Target, a bacterial cyclase: MYRIIVTAEVEDAKKWEKGFRTHGDLFRDQTITALHFTVTKQNEACLYIECDDADTYFKLMDSDATAKAMKFDGVKRETVKIYQLDKVFDL

Starting design, an antibody Fv with a heavy chain (HC) and a light chain (LC): VH: QVQLVQSGAEVKKPGASVKVSCKVSGYTLTDYDIHWVRQAPGKGLEWMGGFYTKLDDLIYAQKFQGRVTMTEDTSTDTAYMELSSLRSEDTAVYYCATLGSDEELLGAFDPWGRGTLVTVSS VL: QSALTQPPSASGSPGQSVTISCTGTSSDVELYGYLSWYQQHPGKAPKLMIYEVSKRPSGVPDRFSGSKSGNTASLTVSGLQAEDEADYYCSSSSRFQGTSVFGTGTKVTVL

Modelled complex:
């Protein structure tokens, strides 16, 4: 299991979330098993993702299907950052 | 193998604009993602922006936002890059290149045009 | 966006090997971003030598090899020949972000 953070600017928070919630099949293809997110009044989206296969996830992030979904949702694609969480602080 | 044929060298004064052309020879422009890269004398390569044809999308490098305009004319299979408000530091060789897609040379620039020297001097 | 960092120069004698590093962020090199290498002789357009980290296009000799480890990609030129004297650039491209970045460049000298 892999843990990933995605941040991006979006054109409009409401439009983004409406479109974003329609991409369940794409997210399952990306091997996503859990997805938690927020979007701010400053049109900033932040996602926490768990996936089974990070290689498949990153390959599909660069796919036409993912790019079209992001464009449809109004994501400013040049602002997207992806962080794979690889360190643990045990409490 | 596709060839990219660029327009000839240009000399411009500060504050002017330049428009460089890149013709896709023997093939259809819309089958390719045309990008622009410049290189100042003695300096490195600097990506300026380009088209993502399947996505119907155009991305400019942040440094050039507001000064650069990239267009395509499908009737002549020619891509254009226009840079406005020229300064002396815009003196460079301007290349067009094809960015590889999902099926071939993914993420790589190949082929390249021969380059167009733009000199900005008073 | 930051350029990818390369050493400004490298050198070797004919027949030796030279390795050039290209260091960026984890999103440029480790996680995603399609890594490529270009050779440029004076007055010429860049020529693609390596794509997708380690693949050679047709016509590039197998003495050119690429690899990566963490945030660093490497180009190795083995069996160094006089014509290998050139500038070398790495590049990282992301179709998803729509951006590309070049390395700072390395001048290779054959002694």
């Amino acid at each position: 299991m892999y843990r990933i953070i995605v941040t991006a600017e979006v054109e409009d928070a409401k439009k983004w979330e409406k479109g974003f919630r329609t991409h369940g099949d794409l997210f399952r293809d990306q091997t996503i098993t859990a997805l938690h997110f927020t979007v701010t009044k400053q049109n900033e989206a932040c996602l926490y993702i768990e996936c089974d296969d990070a290689d498949t996830y990153f390959k599909l992030m660069d796919s036409d299907a993912t790019a079209k979904a992001m464009k449809f949702d109004g994501v400013k694609r040049e602002t997207v950052k992806i962080y794979q969480l690889d360190k643990v602080f045990d409490l | 193998q596709v060839q990219l044929v660029q327009s000839g060298a240009e000399v411009k004064k500060p504050g002017a604009s330049v428009k460089v052309s890149c013709k896709v020879s023997g093939y259809t422009l819309t089958d390719y993602d045309i990008h622009w890269v410049r290189q100042a004398p003695g300096k490195g390569l600097e990506w300026m922006g380009g088209f993502y044809t399947k996505l119907d999308d155009l991305i400019y490098a942040q440094k050039f936002q507001g000064r650069v305009t990239m267009t395509e004319d499908t009737s002549t299979d020619t891509a254009y890059m226009e840079l406005s408000s020229l300064r002396s530091e815009d003196t460079a060789v301007y290349y067009c290149a094809t960015l590889g897609s999902d099926e071939e040379l993914l993420g790589a620039f190949d082929p390249w045009g021969r380059g167009t020297l733009v000199t900005v001097s008073s | 966006q930051s350029a990818l960092t390369q050493p400004p120069s490298a050198s070797g004698s004919p027949g030796q090997s030279v390795t050039i590093s290209c260091t960026g962020t984890s999103s440029d090199v480790e996680l995603y971003g399609y890594l490529s290498w270009y050779q440029q002789h004076p007055g010429k357009a860049p020529k693609l030598m390596i794509y997708e980290v380690s693949k050679r296009p047709s016509g590039v000799p197998d003495r050119f090899s690429g690899s990566k480890s963490g945030n660093t990609a490497s180009l190795t030129v083995s069996g160094l020949q006089a014509e290998d004297e050139a500038d070398y650039y790495c590049s990282s491209s992301s179709r998803f972000q729509g951006t590309s970045v070049f390395g700072t460049g390395t001048k290779v000298t054959v002694l």

Structures and outcomes here are computed, not measured: a model predicts each complex and scores its interface, and the designs are ranked on that score. Residues are numbered sequentially along each chain.

## Trial 1: HC 57, LC 32, 94 and 95

What happens to the parent, at first the starting design, with HC p.Asp57Leu in CDR-H2, LC p.Tyr32Gly in CDR-L1 and LC p.Ser94His/p.Arg95Leu in CDR-L3?

Result: The design scores below the parent, which stays. In the parent, HC Asp57 forms a salt bridge with target Arg77 and LC Arg95 forms one with target Asp64, while LC Tyr32 packs against target Phe58 and Ile82. LC Ser94 only grazes target Asp62. The variant's pose is too uncertain to read new contacts. Uncharged Leu cannot form either salt bridge, which may contribute, but four swaps arrive together.

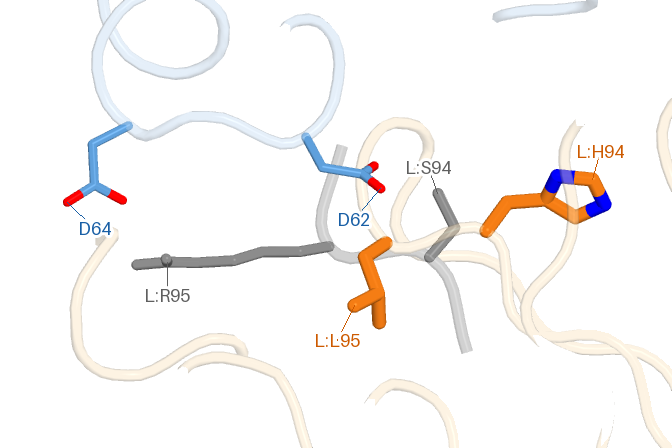
Close-up of LC p.Arg95Leu and p.Ser94His, old side chains gray, new ones orange, and target residues Asp62 and Asp64 blue. The close-ups each come from a single predicted structure, whose polar contacts are dashed; only those that persist from model to model count as bonds in the text.

## Trial 2: HC 55, LC 31 and 96

Does the parent gain or lose with HC p.Leu55Ile in CDR-H2, LC p.Leu31Tyr in CDR-L1 and LC p.Phe96Ile in CDR-L3?

Result: This design is superior by the score, and all three swaps pass into the new parent. LC Phe96 packs on target Met61, Asp62, Met70 and Val80; Ile96 settles on Met61, Val80 and Ile82, giving up backbone H-bonds to Asp62 and Arg77. HC Ile55 keeps target Ala67 and Lys68 and adds Asp64, but loses a backbone H-bond to Lys71. LC Tyr31 leaves target Phe58 for a slight touch on Asp86. Compact, hydrophobic Ile96 probably suits its greasy surroundings, though no swap is isolated.

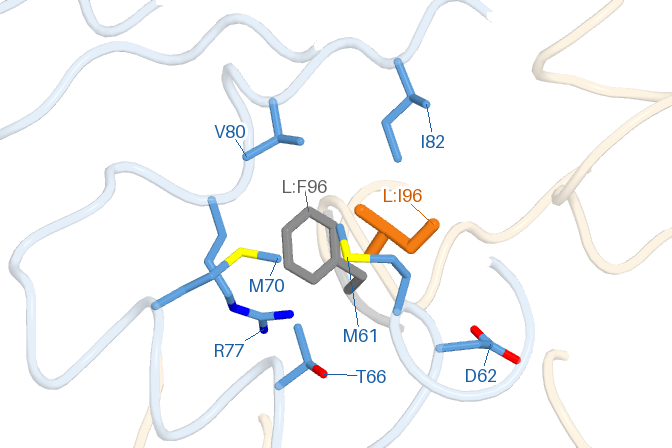
Close-up of LC p.Phe96Ile with target residues Met61, Asp62, Thr66, Met70, Arg77, Val80 and Ile82.

## Trial 3: HC 56 and 57, LC 34 and 95

How does the parent respond to HC p.Asp56Pro/p.Asp57Phe in CDR-H2, LC p.Tyr34Asp in CDR-L1 and LC p.Arg95Tyr in CDR-L3?

Result: It scores far below the parent, which is kept. The parent's HC Asp56 makes a backbone H-bond to target Lys71, and HC Asp57 holds Arg77 by a salt bridge. LC Tyr34 packs on and H-bonds to target Asp62, and LC Arg95 pairs with Asp64. No reliable placement emerges for the variant. Asp34 would probably repel target Asp62, since both are negative, but the fall belongs to the whole set.

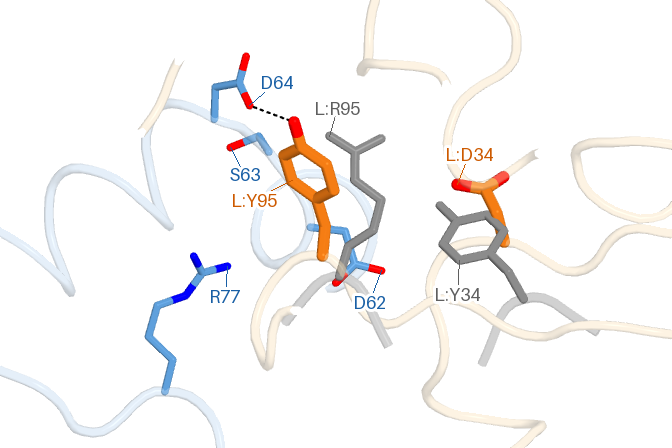
Close-up of LC p.Arg95Tyr and p.Tyr34Asp with target residues Asp62, Ser63, Asp64 and Arg77.

## Trial 4: HC 57 and 59, LC 31 and 32

What do HC p.Asp57Phe/p.Ile59Asp in CDR-H2 and LC p.Tyr31Lys/p.Tyr32Thr in CDR-L1 do to the score?

Result: They are predicted to diminish binding by a wide margin, so the parent is unchanged. Three of the replaced residues do little there: HC Ile59 skims target Arg77 and Glu78, LC Tyr31 skims Asp86, and LC Tyr32 skims Ile82. HC Asp57 does more, with its salt bridge to target Arg77. Phe cannot replace that charge, a likely part of the loss, though the variant's pose is again unclear.

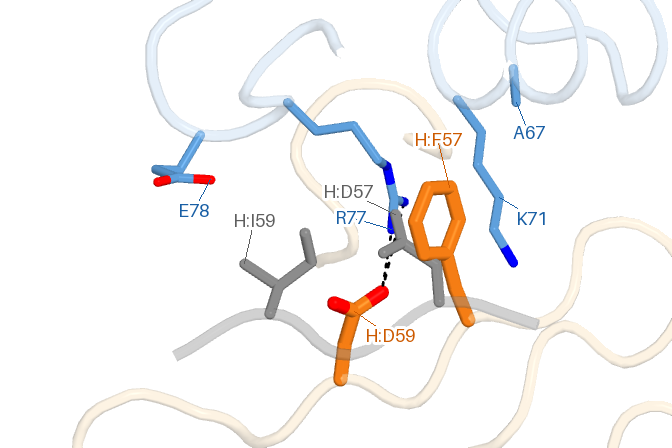
Close-up of HC p.Asp57Phe and p.Ile59Asp with target residues Ala67, Lys71, Arg77 and Glu78.

## Trial 5: HC 54 and 55, LC 31 and 34

Is the parent helped by HC p.Lys54Leu/p.Ile55Leu in CDR-H2 and LC p.Tyr31Phe/p.Tyr34Trp in CDR-L1?

Result: The design is inferior by the score, and the parent remains. HC Leu55 keeps target Ala67 and Lys68 and regains the backbone H-bond to Lys71, but drops Asp64. HC Leu54 touches as little as Lys54 did, and LC Phe31 touches nothing steadily. LC Trp34 holds target Asp62 and adds Lys59. Meanwhile CDR-L3 loses contacts with target Asp62, Glu78 and Ile82, and these losses may outweigh the gains.

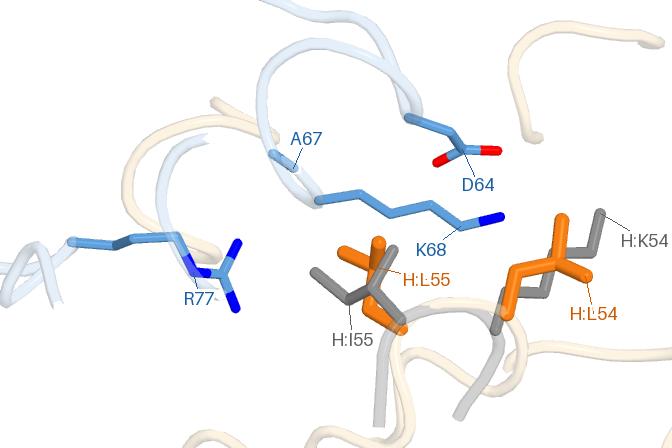
Close-up of HC p.Ile55Leu and p.Lys54Leu with target residues Asp64, Ala67, Lys68 and Arg77.

## Trial 6: HC 52, LC 32 and 97

What follows from HC p.Tyr52Ile in CDR-H2, LC p.Tyr32Asn in CDR-L1 and LC p.Gln97Phe in CDR-L3?

Result: The score drops far below the parent's, and none of the swaps is kept. HC Tyr52 has no steady target contact to lose, and LC Tyr32 has only a slight one with Ile82. LC Gln97 has more: it packs on target Glu78, shares a backbone H-bond with it, and H-bonds through its side chain to the backbone of Val80. Phe cannot make that side-chain bond, a possible factor, but the variant has no dependable pose.

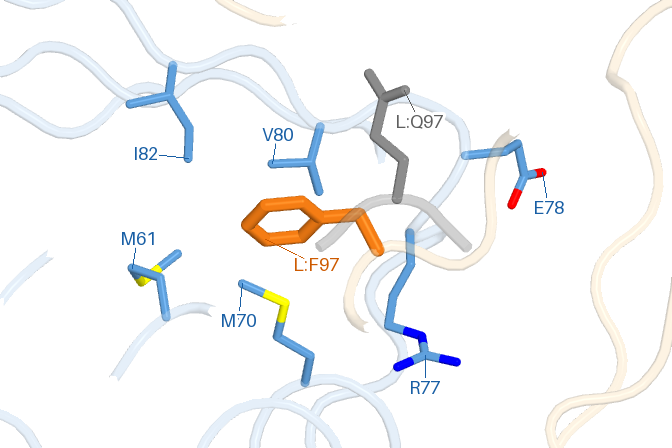
Close-up of LC p.Gln97Phe with target residues Met61, Met70, Arg77, Glu78, Val80 and Ile82.

## Trial 7: HC 59, LC 31 and 99

Does anything change with HC p.Ile59Met in CDR-H2, LC p.Tyr31Pro in CDR-L1 and LC p.Thr99Arg in CDR-L3?

Result: The design scores level with the parent, which keeps its place. LC Pro31 now packs on target Ile82, while HC Met59 and LC Arg99 find no steady partner, so Thr99's packing on Glu78 is gone. Elsewhere, HC Lys54 gains target Asp64 and HC Ile55 a backbone H-bond to Lys71, but LC Tyr34 loses its H-bond to Asp62. Gains and losses seem to cancel.

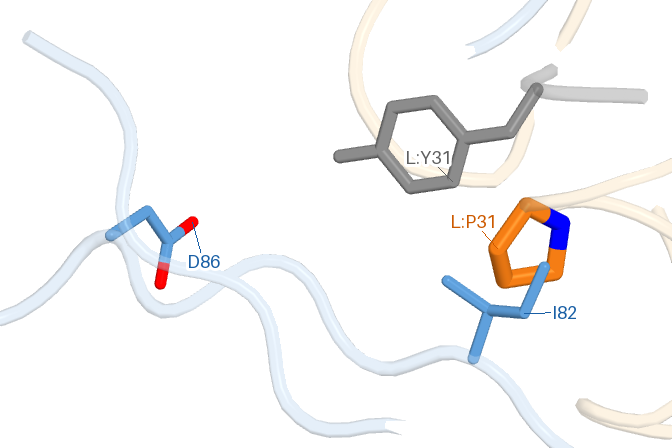
Close-up of LC p.Tyr31Pro with target residues Ile82 and Asp86.

## Trial 8: HC 52, 54 and 55

How does CDR-H2 fare with HC p.Tyr52Trp/p.Lys54Arg/p.Ile55Ser?

Result: Binding is predicted to diminish, and the parent stands. HC Ser55 packs only on target Ala67, where Ile55 also covers Asp64 and Lys68. HC Arg54 improves on Lys54 by packing on Asp64, and Trp52 is as idle as Tyr52. Small, polar Ser probably offers too little hydrophobic surface here, though the swaps are not separated.

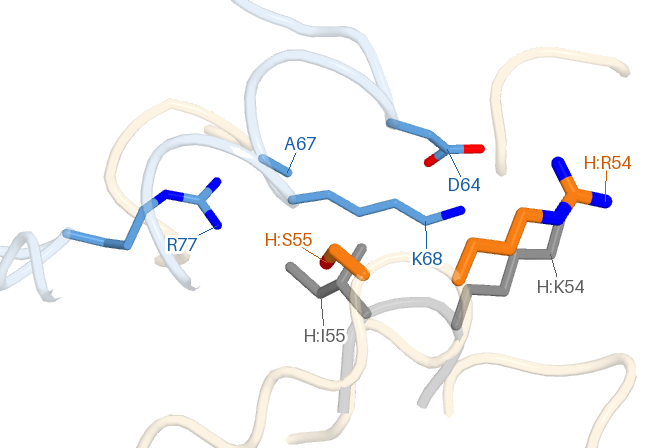
Close-up of HC p.Ile55Ser and p.Lys54Arg with target residues Asp64, Ala67, Lys68 and Arg77.

## Trial 9: HC 55 and 102, LC 96

What comes of HC p.Ile55His in CDR-H2, HC p.Asp102Ser in CDR-H3 and LC p.Ile96Leu in CDR-L3?

Result: The design scores below the parent, so nothing is carried over. Yet HC His55 keeps all of Ile55's packing, and LC Leu96 adds target Met70 plus backbone H-bonds to Asp62 and Arg77. HC Ser102 loses contact, though Asp102 had sat near the like-charged Asp64. LC Tyr34 and Arg95 lose side-chain H-bonds at target Asp62. The contacts do not clearly explain the drop.

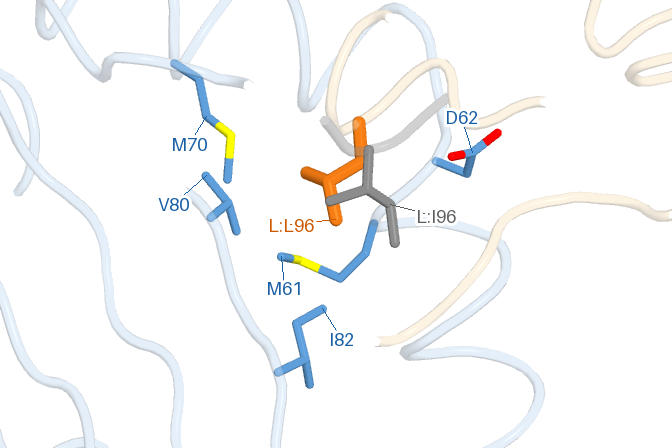
Close-up of LC p.Ile96Leu with target residues Met61, Asp62, Met70, Val80 and Ile82.

## Trial 10: LC 32, 95 and 96

Can the light chain take LC p.Tyr32Ser in CDR-L1 with LC p.Arg95Leu/p.Ile96Ser in CDR-L3?

Result: By the score it is far inferior, and the parent is retained. The swaps remove LC Arg95, with its salt bridge to target Asp64, and LC Ile96, which packs on Met61, Val80 and Ile82. Ser96 is small and polar, probably a poor filler among those hydrophobic residues. The variant's own contacts cannot be trusted.

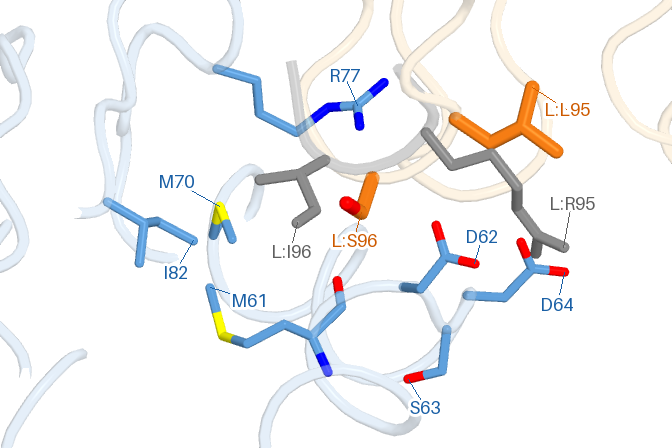
Close-up of LC p.Ile96Ser and p.Arg95Leu, the variant laid onto the earlier design's pose, with target residues Met61, Asp62, Ser63, Asp64, Met70, Arg77 and Ile82.

## Trial 11: HC 54, LC 97

What is the effect of HC p.Lys54Ala in CDR-H2 with LC p.Gln97Arg in CDR-L3?

Result: The pair is predicted to diminish binding, and the parent holds. LC Arg97 packs on target Arg77 and Glu78 but gives up Gln97's H-bonds to Glu78 and Val80. HC Ala54 barely meets target Asp64 and no longer reaches Lys68. Ala also lacks the positive charge Lys54 holds near Asp64, which may cost something.

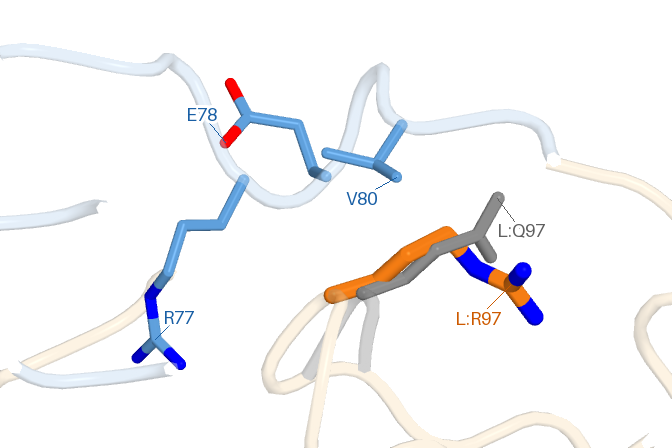
Close-up of LC p.Gln97Arg with target residues Arg77, Glu78 and Val80.

## Trial 12: HC 57, LC 97

Does a charge-preserving swap, HC p.Asp57Glu in CDR-H2, work alongside LC p.Gln97Leu in CDR-L3?

Result: No; the score lands far below the parent's, which is kept. HC Asp57 packs on target Lys71 and pairs with Arg77, and Glu has the same charge but a longer side chain. LC Leu97 cannot make Gln97's side-chain H-bond to the backbone of target Val80, a plausible part of the loss. With no settled pose, the two effects cannot be told apart.

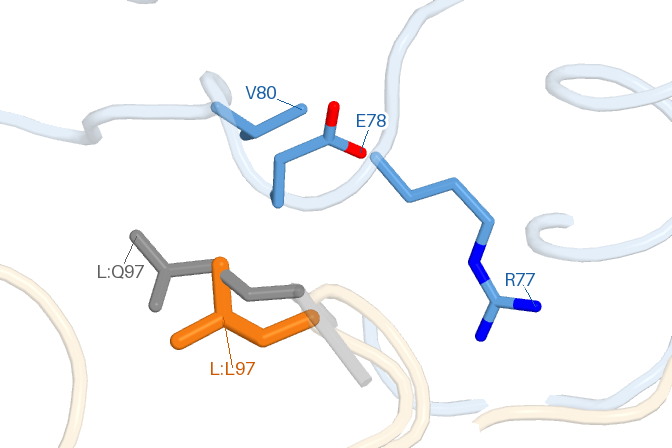
Close-up of LC p.Gln97Leu with target residues Arg77, Glu78 and Val80.

## Trial 13: HC 57, LC 31, 34 and 95

How does the parent take HC p.Asp57Tyr in CDR-H2, LC p.Tyr31Asn/p.Tyr34Val in CDR-L1 and LC p.Arg95Phe in CDR-L3?

Result: Badly: the design is far inferior by the score, and the parent continues. At stake are HC Asp57's salt bridge to target Arg77, LC Arg95's to Asp64, and LC Tyr34's packing and H-bond at Asp62. Val34 has no polar group for that H-bond, a likely contributor. The model offers no firm pose to show more.

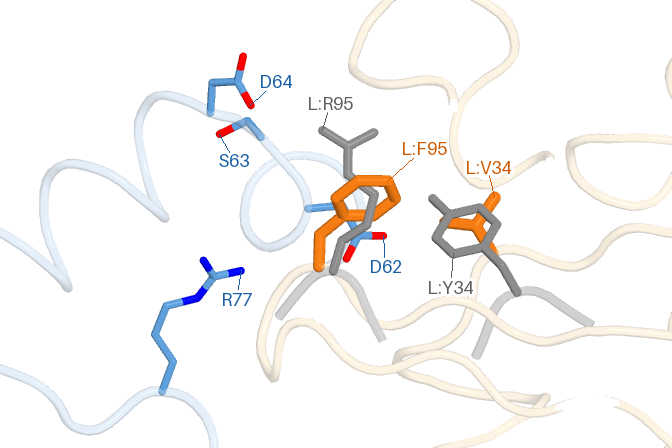
Close-up of LC p.Arg95Phe and p.Tyr34Val with target residues Asp62, Ser63, Asp64 and Arg77.

## Trial 14: LC 32, 95, 97 and 99

What do LC p.Tyr32Met in CDR-L1 and LC p.Arg95Trp/p.Gln97Arg/p.Thr99Ser in CDR-L3 do together?

Result: They are predicted to boost binding, and all four join the new parent. LC Trp95 abandons the salt bridge to target Asp64 but packs on Ala67, Met70, Lys71 and Arg77, with backbone H-bonds to Asp62 and Arg77. LC Arg97 barely reaches Arg77; Met32 and Ser99 make no steady contact. The pose shifts, and LC Tyr31 now packs on target Phe58. Trp95's large aromatic surface probably repays the lost charge pair, though no variant isolates it.

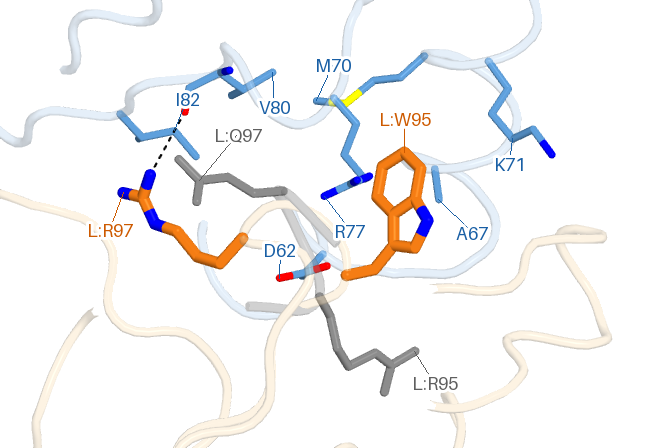
Close-up of LC p.Arg95Trp and p.Gln97Arg with target residues Asp62, Ala67, Met70, Lys71, Arg77, Val80 and Ile82.

## Trial 15: HC 56, 59 and 102, LC 96

What happens with HC p.Asp56Gln/p.Ile59Leu in CDR-H2, HC p.Asp102Arg in CDR-H3 and LC p.Ile96Thr in CDR-L3?

Result: The design scores far below the parent, which stays, and it adopts a different pose. HC Gln56 trades the backbone H-bond to target Lys71 for packing on Tyr83. HC Arg102 leaves Asp64 and grazes Glu78. LC Thr96 H-bonds at target Phe58 and Asp62 but loses Met70 and Val80; its polarity may suit that hydrophobic patch poorly.

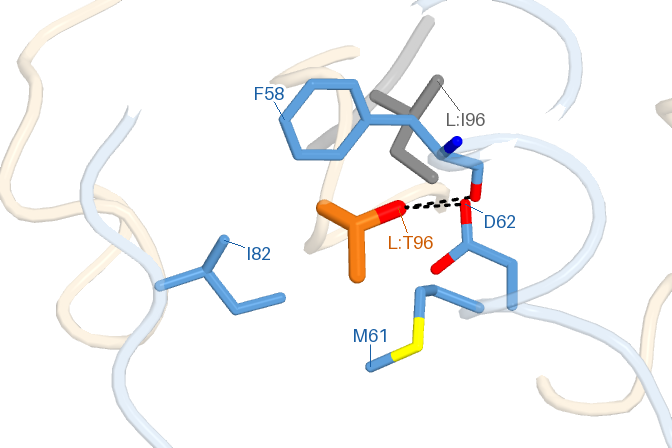
Close-up of LC p.Ile96Thr, the old binder laid onto the new pose, with target residues Phe58, Met61, Asp62 and Ile82.

## Trial 16: HC 106, LC 31

How does the parent change with HC p.Leu106Lys in CDR-H3 and LC p.Tyr31Leu in CDR-L1?

Result: It is superior by the score, and both swaps are adopted. HC Leu106 packs on target Lys59; Lys106 instead forms a salt bridge with Asp64, H-bonds to the backbone of Asp62 and packs on Ser63. LC Leu31 only brushes target Phe58, losing Tyr31's packing and H-bond at Asp62. A positive Lys probably suits this acidic stretch, and may outweigh what Leu31 gives up.

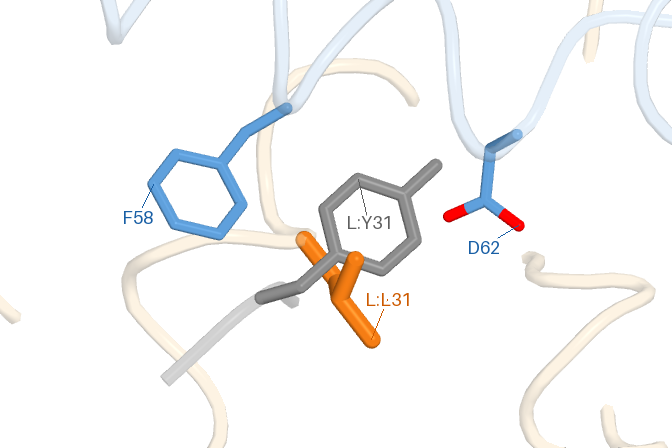
Close-up of LC p.Tyr31Leu, the old binder laid onto the new pose, with target residues Phe58 and Asp62.

## Which design leads, and what does this target want?

The design from trial 16 is the overall best. It is predicted to score far above the start, with moderate confidence in its interface: VH: QVQLVQSGAEVKKPGASVKVSCKVSGYTLTDYDIHWVRQAPGKGLEWMGGFYTKIDDLIYAQKFQGRVTMTEDTSTDTAYMELSSLRSEDTAVYYCATLGSDEELKGAFDPWGRGTLVTVSS VL: QSALTQPPSASGSPGQSVTISCTGTSSDVELMGYLSWYQQHPGKAPKLMIYEVSKRPSGVPDRFSGSKSGNTASLTVSGLQAEDEADYYCSSSSWIRGSSVFGTGTKVTVL

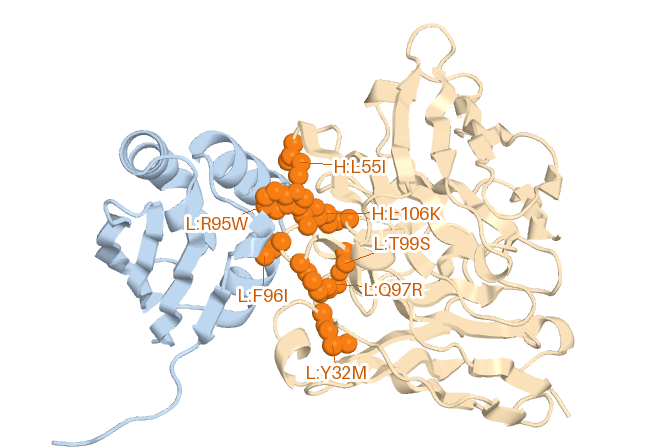
The whole final complex, target pale blue and binder pale orange, with the side chains that differ from the start as orange spheres.

The predictions favor a hydrophobic core flanked by matched charges. At LC 96, Ile on target Met61 and Val80 is the best choice seen; Leu, Ser and Thr all come in losing sets. At LC 95, Trp does well across target Ala67, Met70, Lys71 and Arg77, whereas Leu, Tyr and Phe do not, so bulk or aromaticity alone is no guarantee. HC 55 favors Ile over Leu, Ser or His.

Near target Asp62 and Asp64, the predictions favor a positive HC Lys106 and a kept LC Tyr34, whose replacements Asp, Trp and Val all sit in losing designs. In CDR-H2, HC Asp56 and Asp57 are best left alone: every design changing them falls, even with Glu at 57. HC Asp102 also looks worth keeping, despite its like charge near target Asp64.

LC 31 is more forgiving, with both Tyr and Leu appearing in gains. LC 97 depends on its company: Arg loses in one set and gains in another. Since nearly all swaps were tested in groups, these are leanings, not proofs.